The starting design is a 90-residue helical minibinder set against a CULT domain-containing protein from Desulfosarcina. Nothing here is measured in a lab: the structures are computed, and each effect is judged from a prediction of the interface.

Target sequence: MTMNGTIAKGDGRGSLSFLPHPVVYLFRPDPKPETTGGEPVGDPEDRTVAATRPVIVCRQCLHEITSHDQRKEVNGAHVHSFANPEGIIFEIACYREAWGCGYLGPSSPEFTWFAGYVWRIGVCANCHVHLGWRFSAPDGHFFHGLITSRLMSTGG

Starting binder sequence: MSDSNAEARELLREILRERFERALGAEDAARVTDEDLDLIAEALLREGPVSDRAAARRLVKNFFTIAVDVGEPKEDFIEFARAEVERLRR

Predicted structure:
Amino acid sequence: MTMNGTIAKGDGRGSLSFLPHPVVYLFRPDPKPETTGGEPVGDPEDRTVAATRPVIVCRQCLHEITSHDQRKEVNGAHVHSFANPEGIIFEIACYREAWGCGYLGPSSPEFTWFAGYVWRIGVCANCHVHLGWRFSAPDGHFFHGLITSRLMSTGG
Amino acid sequence: MSDSNAEARELLREILRERFERALGAEDAARVTDEDLDLIAEALLREGPVSDRAAARRLVKNFFTIAVDVGEPKEDFIEFARAEVERLRR
Repeated sequence: MTMNGTIAKGDGRGSLSFLPHPVVYLFRPDPKPETTGGEPVGDPEDRTVAATRPVIVCRQCLHEITSHDQRKEVNGAHVHSFANPEGIIFEIACYREAWGCGYLGPSSPEFTWFAGYVWRIGVCANCHVHLGWRFSAPDGHFFHGLITSRLMSTGG
Repeated sequence: MSDSNAEARELLREILRERFERALGAEDAARVTDEDLDLIAEALLREGPVSDRAAARRLVKNFFTIAVDVGEPKEDFIEFARAEVERLRR
């Protein structure tokens, strides 16, 4: 439940050393991990009733990022609003798998919005626009917090 | 071709200088060296081809968007960039 604003400095190093290093990550991006993909498509009859197996694409380049069957509730909600350290508000939607994302840099606990999770920068694997973050916990649980204004749903 | 890469690199350096100046002001942006700009431009050329000024501006925009979205203070951006560039060139 503690998602905002009260995270103390992580480890007491100087303020510059604990901040994300986006310039470095652009210089040497990690290879994007290949995921197993989402499998939970429901039973076959549900596909026809839902009428849509819409995908969620990058708004900038239309690259397929994830799908609605990957929607996940985290801390009781699918959609969250958070501020970054500079006070910019992001509306993010949570998804389990996001096969269209690539990732930059290492995982970081700094200023995480989800207690117990470290985050990695997530970008569109095709056009590299920042789409959000992958959050991972030590027990193997993970999800993606994706910026809703940078996505578009198709179908539906 | 090497000529088109040289043009692309120069476009990227020019646009990077402009964006650092806009973000930090001319005095602080002057602390970004030509070597820093070259390294950043090389990294951006790996992201995609630069066929014109609009493409160069999009690559530089994506570069700065990540820093903004993760909350990098503008006055700290050069220091992080310099430190990592120096470490990588060692």

Binder helix 4 lies across target strands and loops. Its Asp69 rests against target Phe90, hydrogen-bonds to Asn84 and His130, and forms a salt bridge with Arg150. Nearby, binder Phe63, Ile66 and Val70 meet target Leu26, His130 and Ile121, respectively. Helices 3 and 5 flank this patch, and both reach target Phe27. Each candidate carries substitutions in the binder and is compared with the baseline, the best design so far.

The first candidate changes Ala67 to Val and Leu88 to Gln, and predicted binding is diminished. Ala67 has no lasting contact, while Leu88, in helix 5, lies against target Phe27. A polar amide may suit that ring poorly, or branched valine may strain helix 4, but the variant cannot be placed reliably enough to tell.

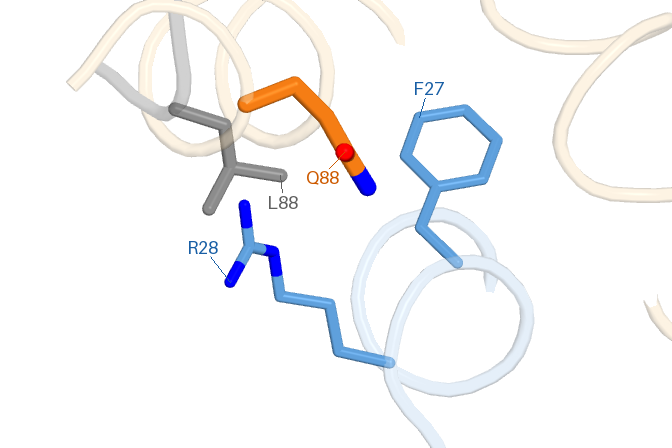
Leu88 to Gln near target Phe27 and Arg28, with the old side chain gray, the new one orange and target residues blue. Only one of the repeated predictions is pictured each time, with dashes for its possible hydrogen bonds; the text follows the consensus of the predictions, so the two can differ.

With Asp69 to Leu and Glu72 to Asp, the binder is predicted to bind worse than the baseline. Its position on the target becomes uncertain. Loop residue Glu72 only grazes the target, so the likelier cause is Leu69, which cannot replace aspartate's side-chain hydrogen bond or salt bridge.

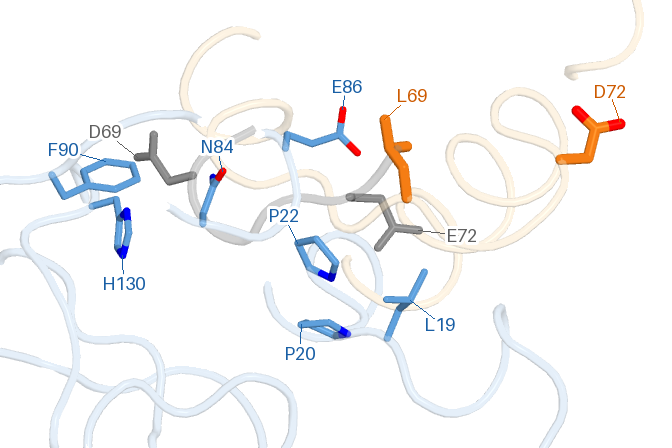
Asp69 to Leu and Glu72 to Asp, with target Pro22, Asn84, Glu86, Phe90 and His130.

Pairing Phe63 to Leu with Asp69 to Leu likely gives a looser binder than the baseline. Again no dependable placement emerges. The recurrence points toward Leu69, although shrinking the side chain that covers target Leu26 could contribute.

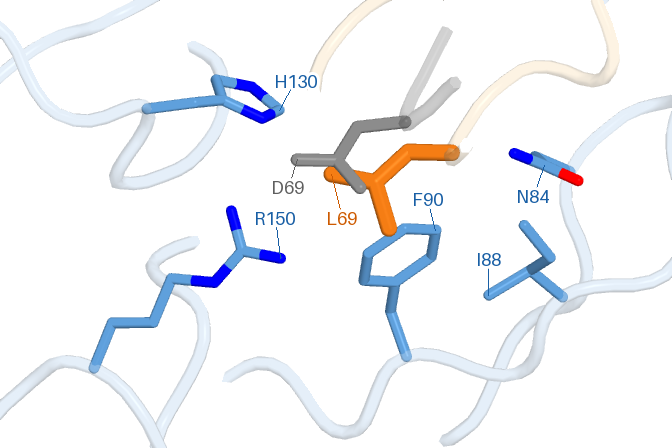
Asp69 to Leu among target Asn84, Phe90, His130 and Arg150.

All told, Glu72 to Asp with Glu84 to Pro is expected to bind about as well as the baseline, which stays. The binder sits differently, losing position 72's faint contacts and Glu84's contact with target Val24. Proline usually disrupts a helix, and the contacts do not explain why it is tolerated in helix 5.

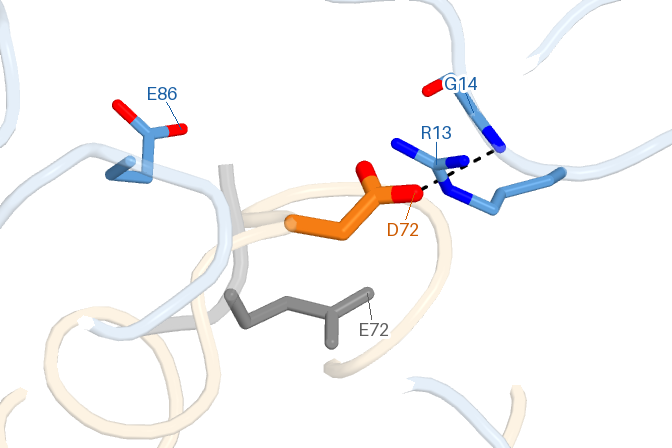
Glu72 to Asp, with target Arg13, Gly14 and Glu86.

Next to the baseline, Ser51 to Gly with Glu72 to Ile binds better in the model and is carried forward. Loop position 51 has no regular contact either way, and Ile72 only brushes target Glu86. Binder Asn62 gains target His128 and Val129, and Pro73 gains Glu86, while Phe80 leaves Leu16. Removing a negative charge near Glu86 may help, though neither substitution is tested alone.

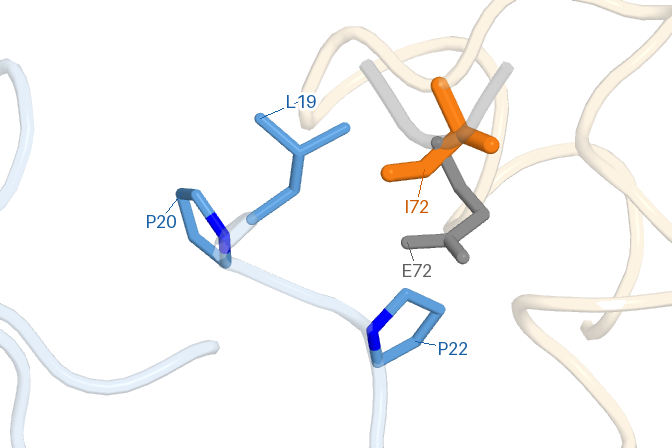
Glu72 to Ile near target Leu19, Pro20 and Pro22.

Changing Glu47 to Met and Val70 to Ile enhances predicted binding, and the pair joins the baseline. Met47, in helix 3, stays against target His128 but lacks the earlier backbone hydrogen bond. The larger Ile70 reaches target Trp119 as well as Ile121. Fuller coverage of these strand residues is a plausible reason, though methionine may contribute too.

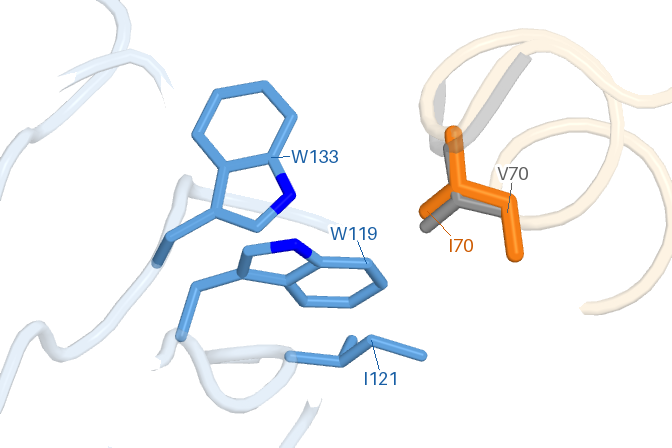
Val70 to Ile beside target Trp119, Ile121 and Trp133.

According to the prediction, Ala43 to Arg binds worse than the baseline. Ala43, in helix 3, has no persistent contact at this stage, whereas arginine lies against target Phe27 and hydrogen-bonds to its backbone. The binder also moves, so accommodating the long, charged side chain may cost more than the new contacts return.

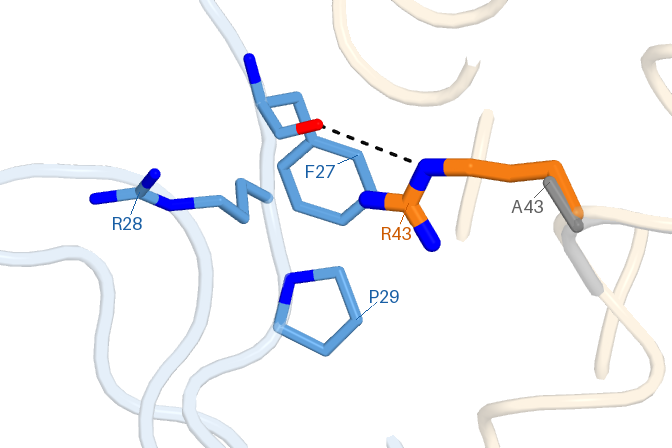
Ala43 to Arg near target Phe27, Arg28 and Pro29.

Asn62 to Asp with Pro73 to Leu likely makes a far looser binder. Asn62, in helix 4, hydrogen-bonds to the backbone of target Cys127 and nestles against His128 and Val129. Aspartate, which lacks the amide's hydrogen-bond donor, only skims them. Leu73 nearly loses proline's contact with target Glu86, and the binder slips. Either loss could matter.

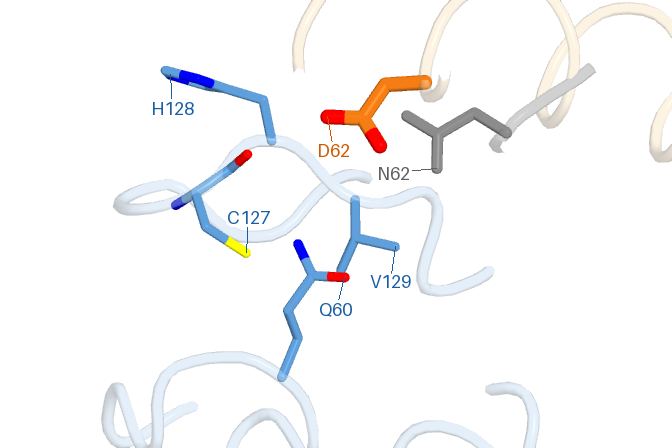
Asn62 to Asp beside target Cys127, His128 and Val129.

Overall, Gly71 to Asn with Arg87 to Phe is predicted to bind much more weakly. Both original residues make only glancing contacts. Asn71 now meets target Glu86, and Phe87, in helix 5, meets target Tyr103 and Leu104. However, the binder is displaced and its Pro73 loses Glu86. The loop may need glycine's flexibility, but the two effects cannot be separated.

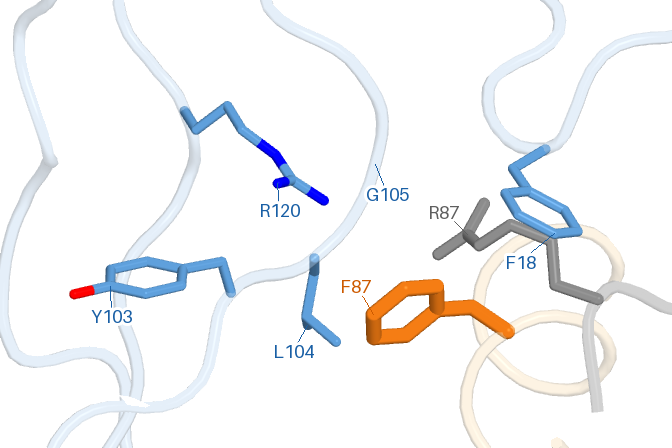
Arg87 to Phe, with target Tyr103, Leu104 and Gly105.

Against the baseline, Thr65 to Asp with Arg87 to Tyr binds better in the model, so both are kept. Position 65, in helix 4, gives up light contact with target His130 and Arg150. As the binder repositions, Tyr87 settles against target His21, Pro22, Gly105 and Pro106. Aromatic rings often stack well on proline, yet the phenylalanine candidate suggests that a ring here is no guarantee.

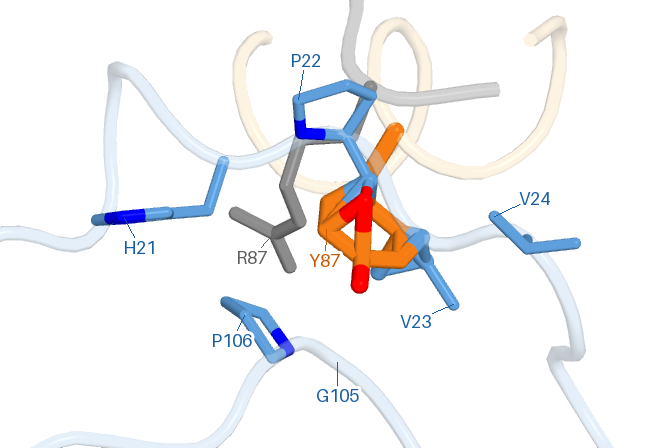
Arg87 to Tyr among target His21, Pro22, Gly105 and Pro106.

Substituting Ile66 to Leu and Glu84 to Ala diminishes predicted binding. Leu66 keeps isoleucine's partners, target Ile121 and His130, while position 84 trades a faint touch on target Gly105 for contact with Phe27. The binder adopts a different arrangement, and the contacts offer no clear reason for the decline.

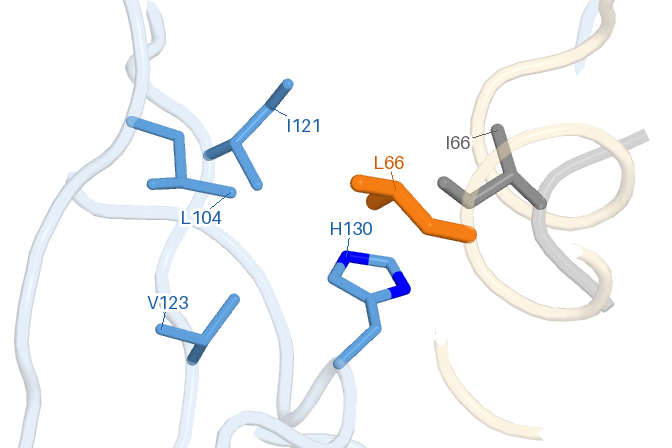
Ile66 to Leu with target Leu104, Ile121, Val123 and His130.

The candidate with Asp28 to Glu and Val32 to Leu is predicted to bind better and becomes the baseline. Neither position, in helix 2 and a loop respectively, holds a contact before or after, so the effect is presumably indirect. The binder resettles with Ala43 and Leu44 against target Phe27 and Phe63 against Leu26, while Tyr87 leaves target His21 and Pro22.

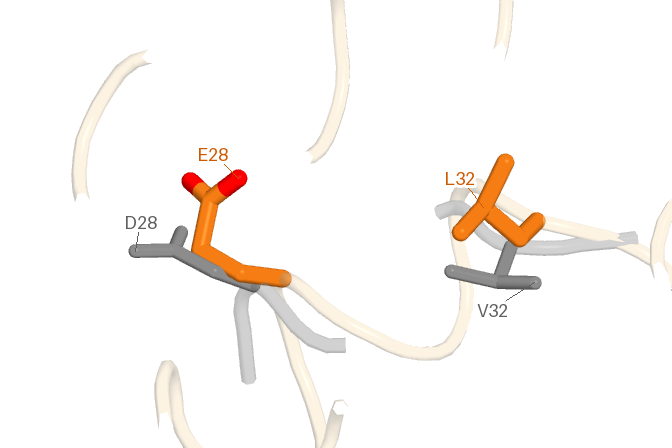
Asp28 to Glu and Val32 to Leu, with no target residue close enough to draw.

Ile70 to Glu likely yields a tighter binder, and it is carried forward. Glutamate retains isoleucine's contacts with target Val24, Trp119 and Ile121, and adds contact and a hydrogen bond with Trp133. Its carbon chain probably serves the nonpolar surface while its carboxylate accepts a bond from the indole NH. Binder Ile72 and Phe80 also gain target Val24, and Ala83 gains a backbone hydrogen bond to Arg28.

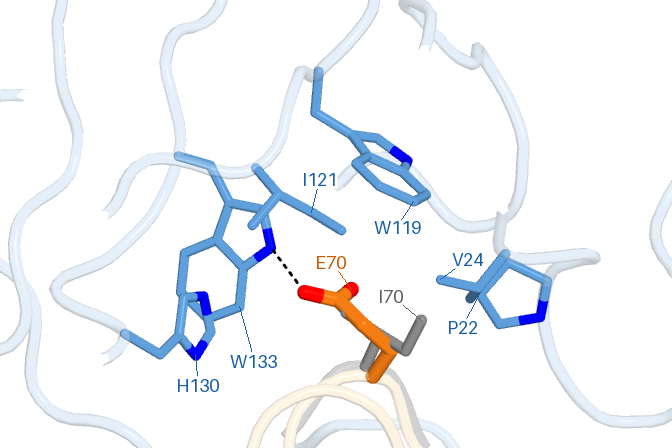
Ile70 to Glu among target Val24, Trp119, Ile121 and Trp133.

On balance, Val68 to Thr makes little difference to predicted binding, and valine stays. Both residues hydrogen-bond to target Asn84 through the backbone, which probably explains why a similarly shaped side chain is tolerated at this helix 4 position.

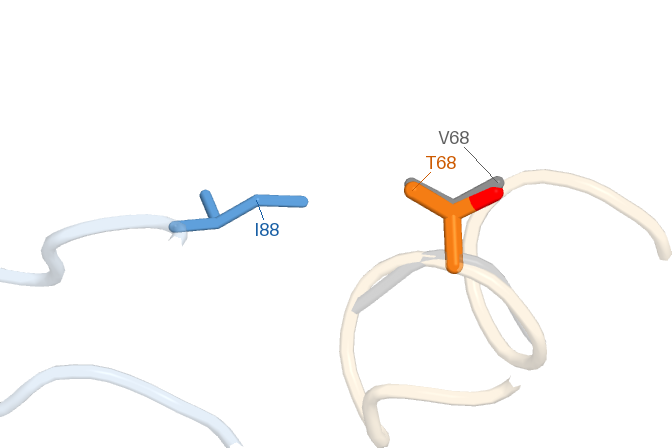
Val68 to Thr near target Ile88.

Compared with the baseline, Asp69 to Asn with Glu84 to Trp binds far worse in the model. No trustworthy placement is found. Asparagine lacks the charge for the salt bridge to target Arg150. Glu84 by now lies along target Tyr25, Leu26 and Phe27 and hydrogen-bonds to the backbone of the last two, a role bulky tryptophan is unlikely to fill. Either substitution could be responsible.

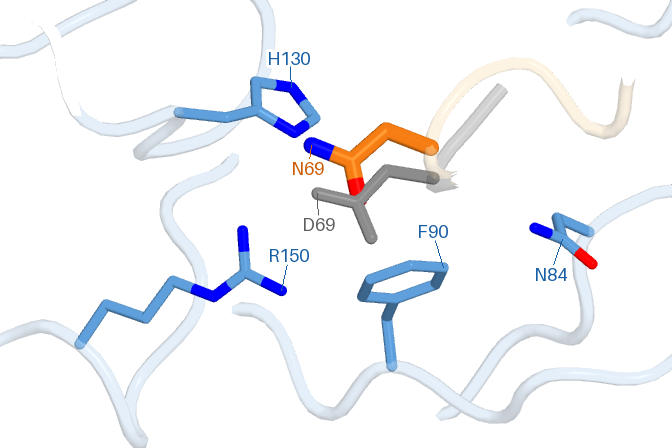
Asp69 to Asn among target Asn84, Phe90, His130 and Arg150.

The best design overall is the Ile70 to Glu candidate, which also carries Glu28, Leu32, Met47, Gly51, Asp65, Ile72 and Tyr87. It is predicted to bind far better than the starting design, with a confidently modelled interface.

Final binder sequence: MSDSNAEARELLREILRERFERALGAEEAARLTDEDLDLIAEALLRMGPVGDRAAARRLVKNFFDIAVDEGIPKEDFIEFARAEVEYLRR

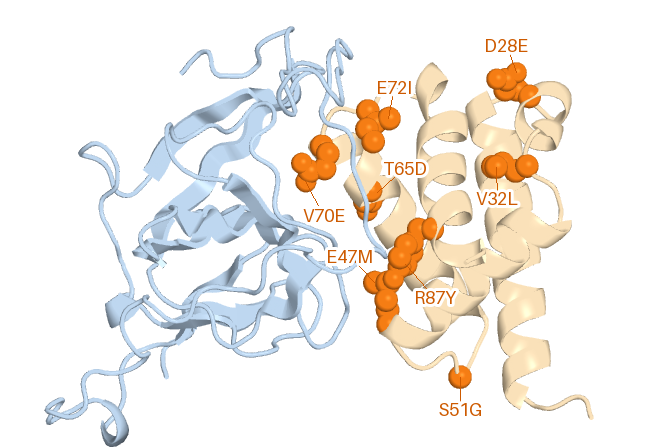
The final complex, with the target pale blue, the binder pale orange and side chains that differ from the start as orange spheres.

For this target, the predictions favor a polar core of contacts on helix 4. It uses aspartate at binder position 69 for target His130 and Arg150, glutamate at 70 for Trp133, and asparagine at 62 for the backbone of Cys127 and His128. Position 68 bonds through its backbone and accepts valine or threonine.

Around that core, the favored design covers target Val24, Leu26 and Phe27 with nonpolar side chains: binder Ile40, Ala43, Leu44, Phe63, Ile66, Ile72, Phe80 and Leu88. Binder Tyr87 ends up against target Phe27, Arg28 and Pro29, and Met47 against Leu104 and His128. Binder Glu84 supplies hydrogen bonds to the target backbone in this final arrangement.

The predictions argue against arginine at binder position 43 and against replacing Asp69, although that residue is only ever changed alongside another. Paired substitutions also suggest caution with Asn62, Gly71 and Pro73. Added contacts do not always improve predicted binding, so each substitution is best judged by how the whole binder sits.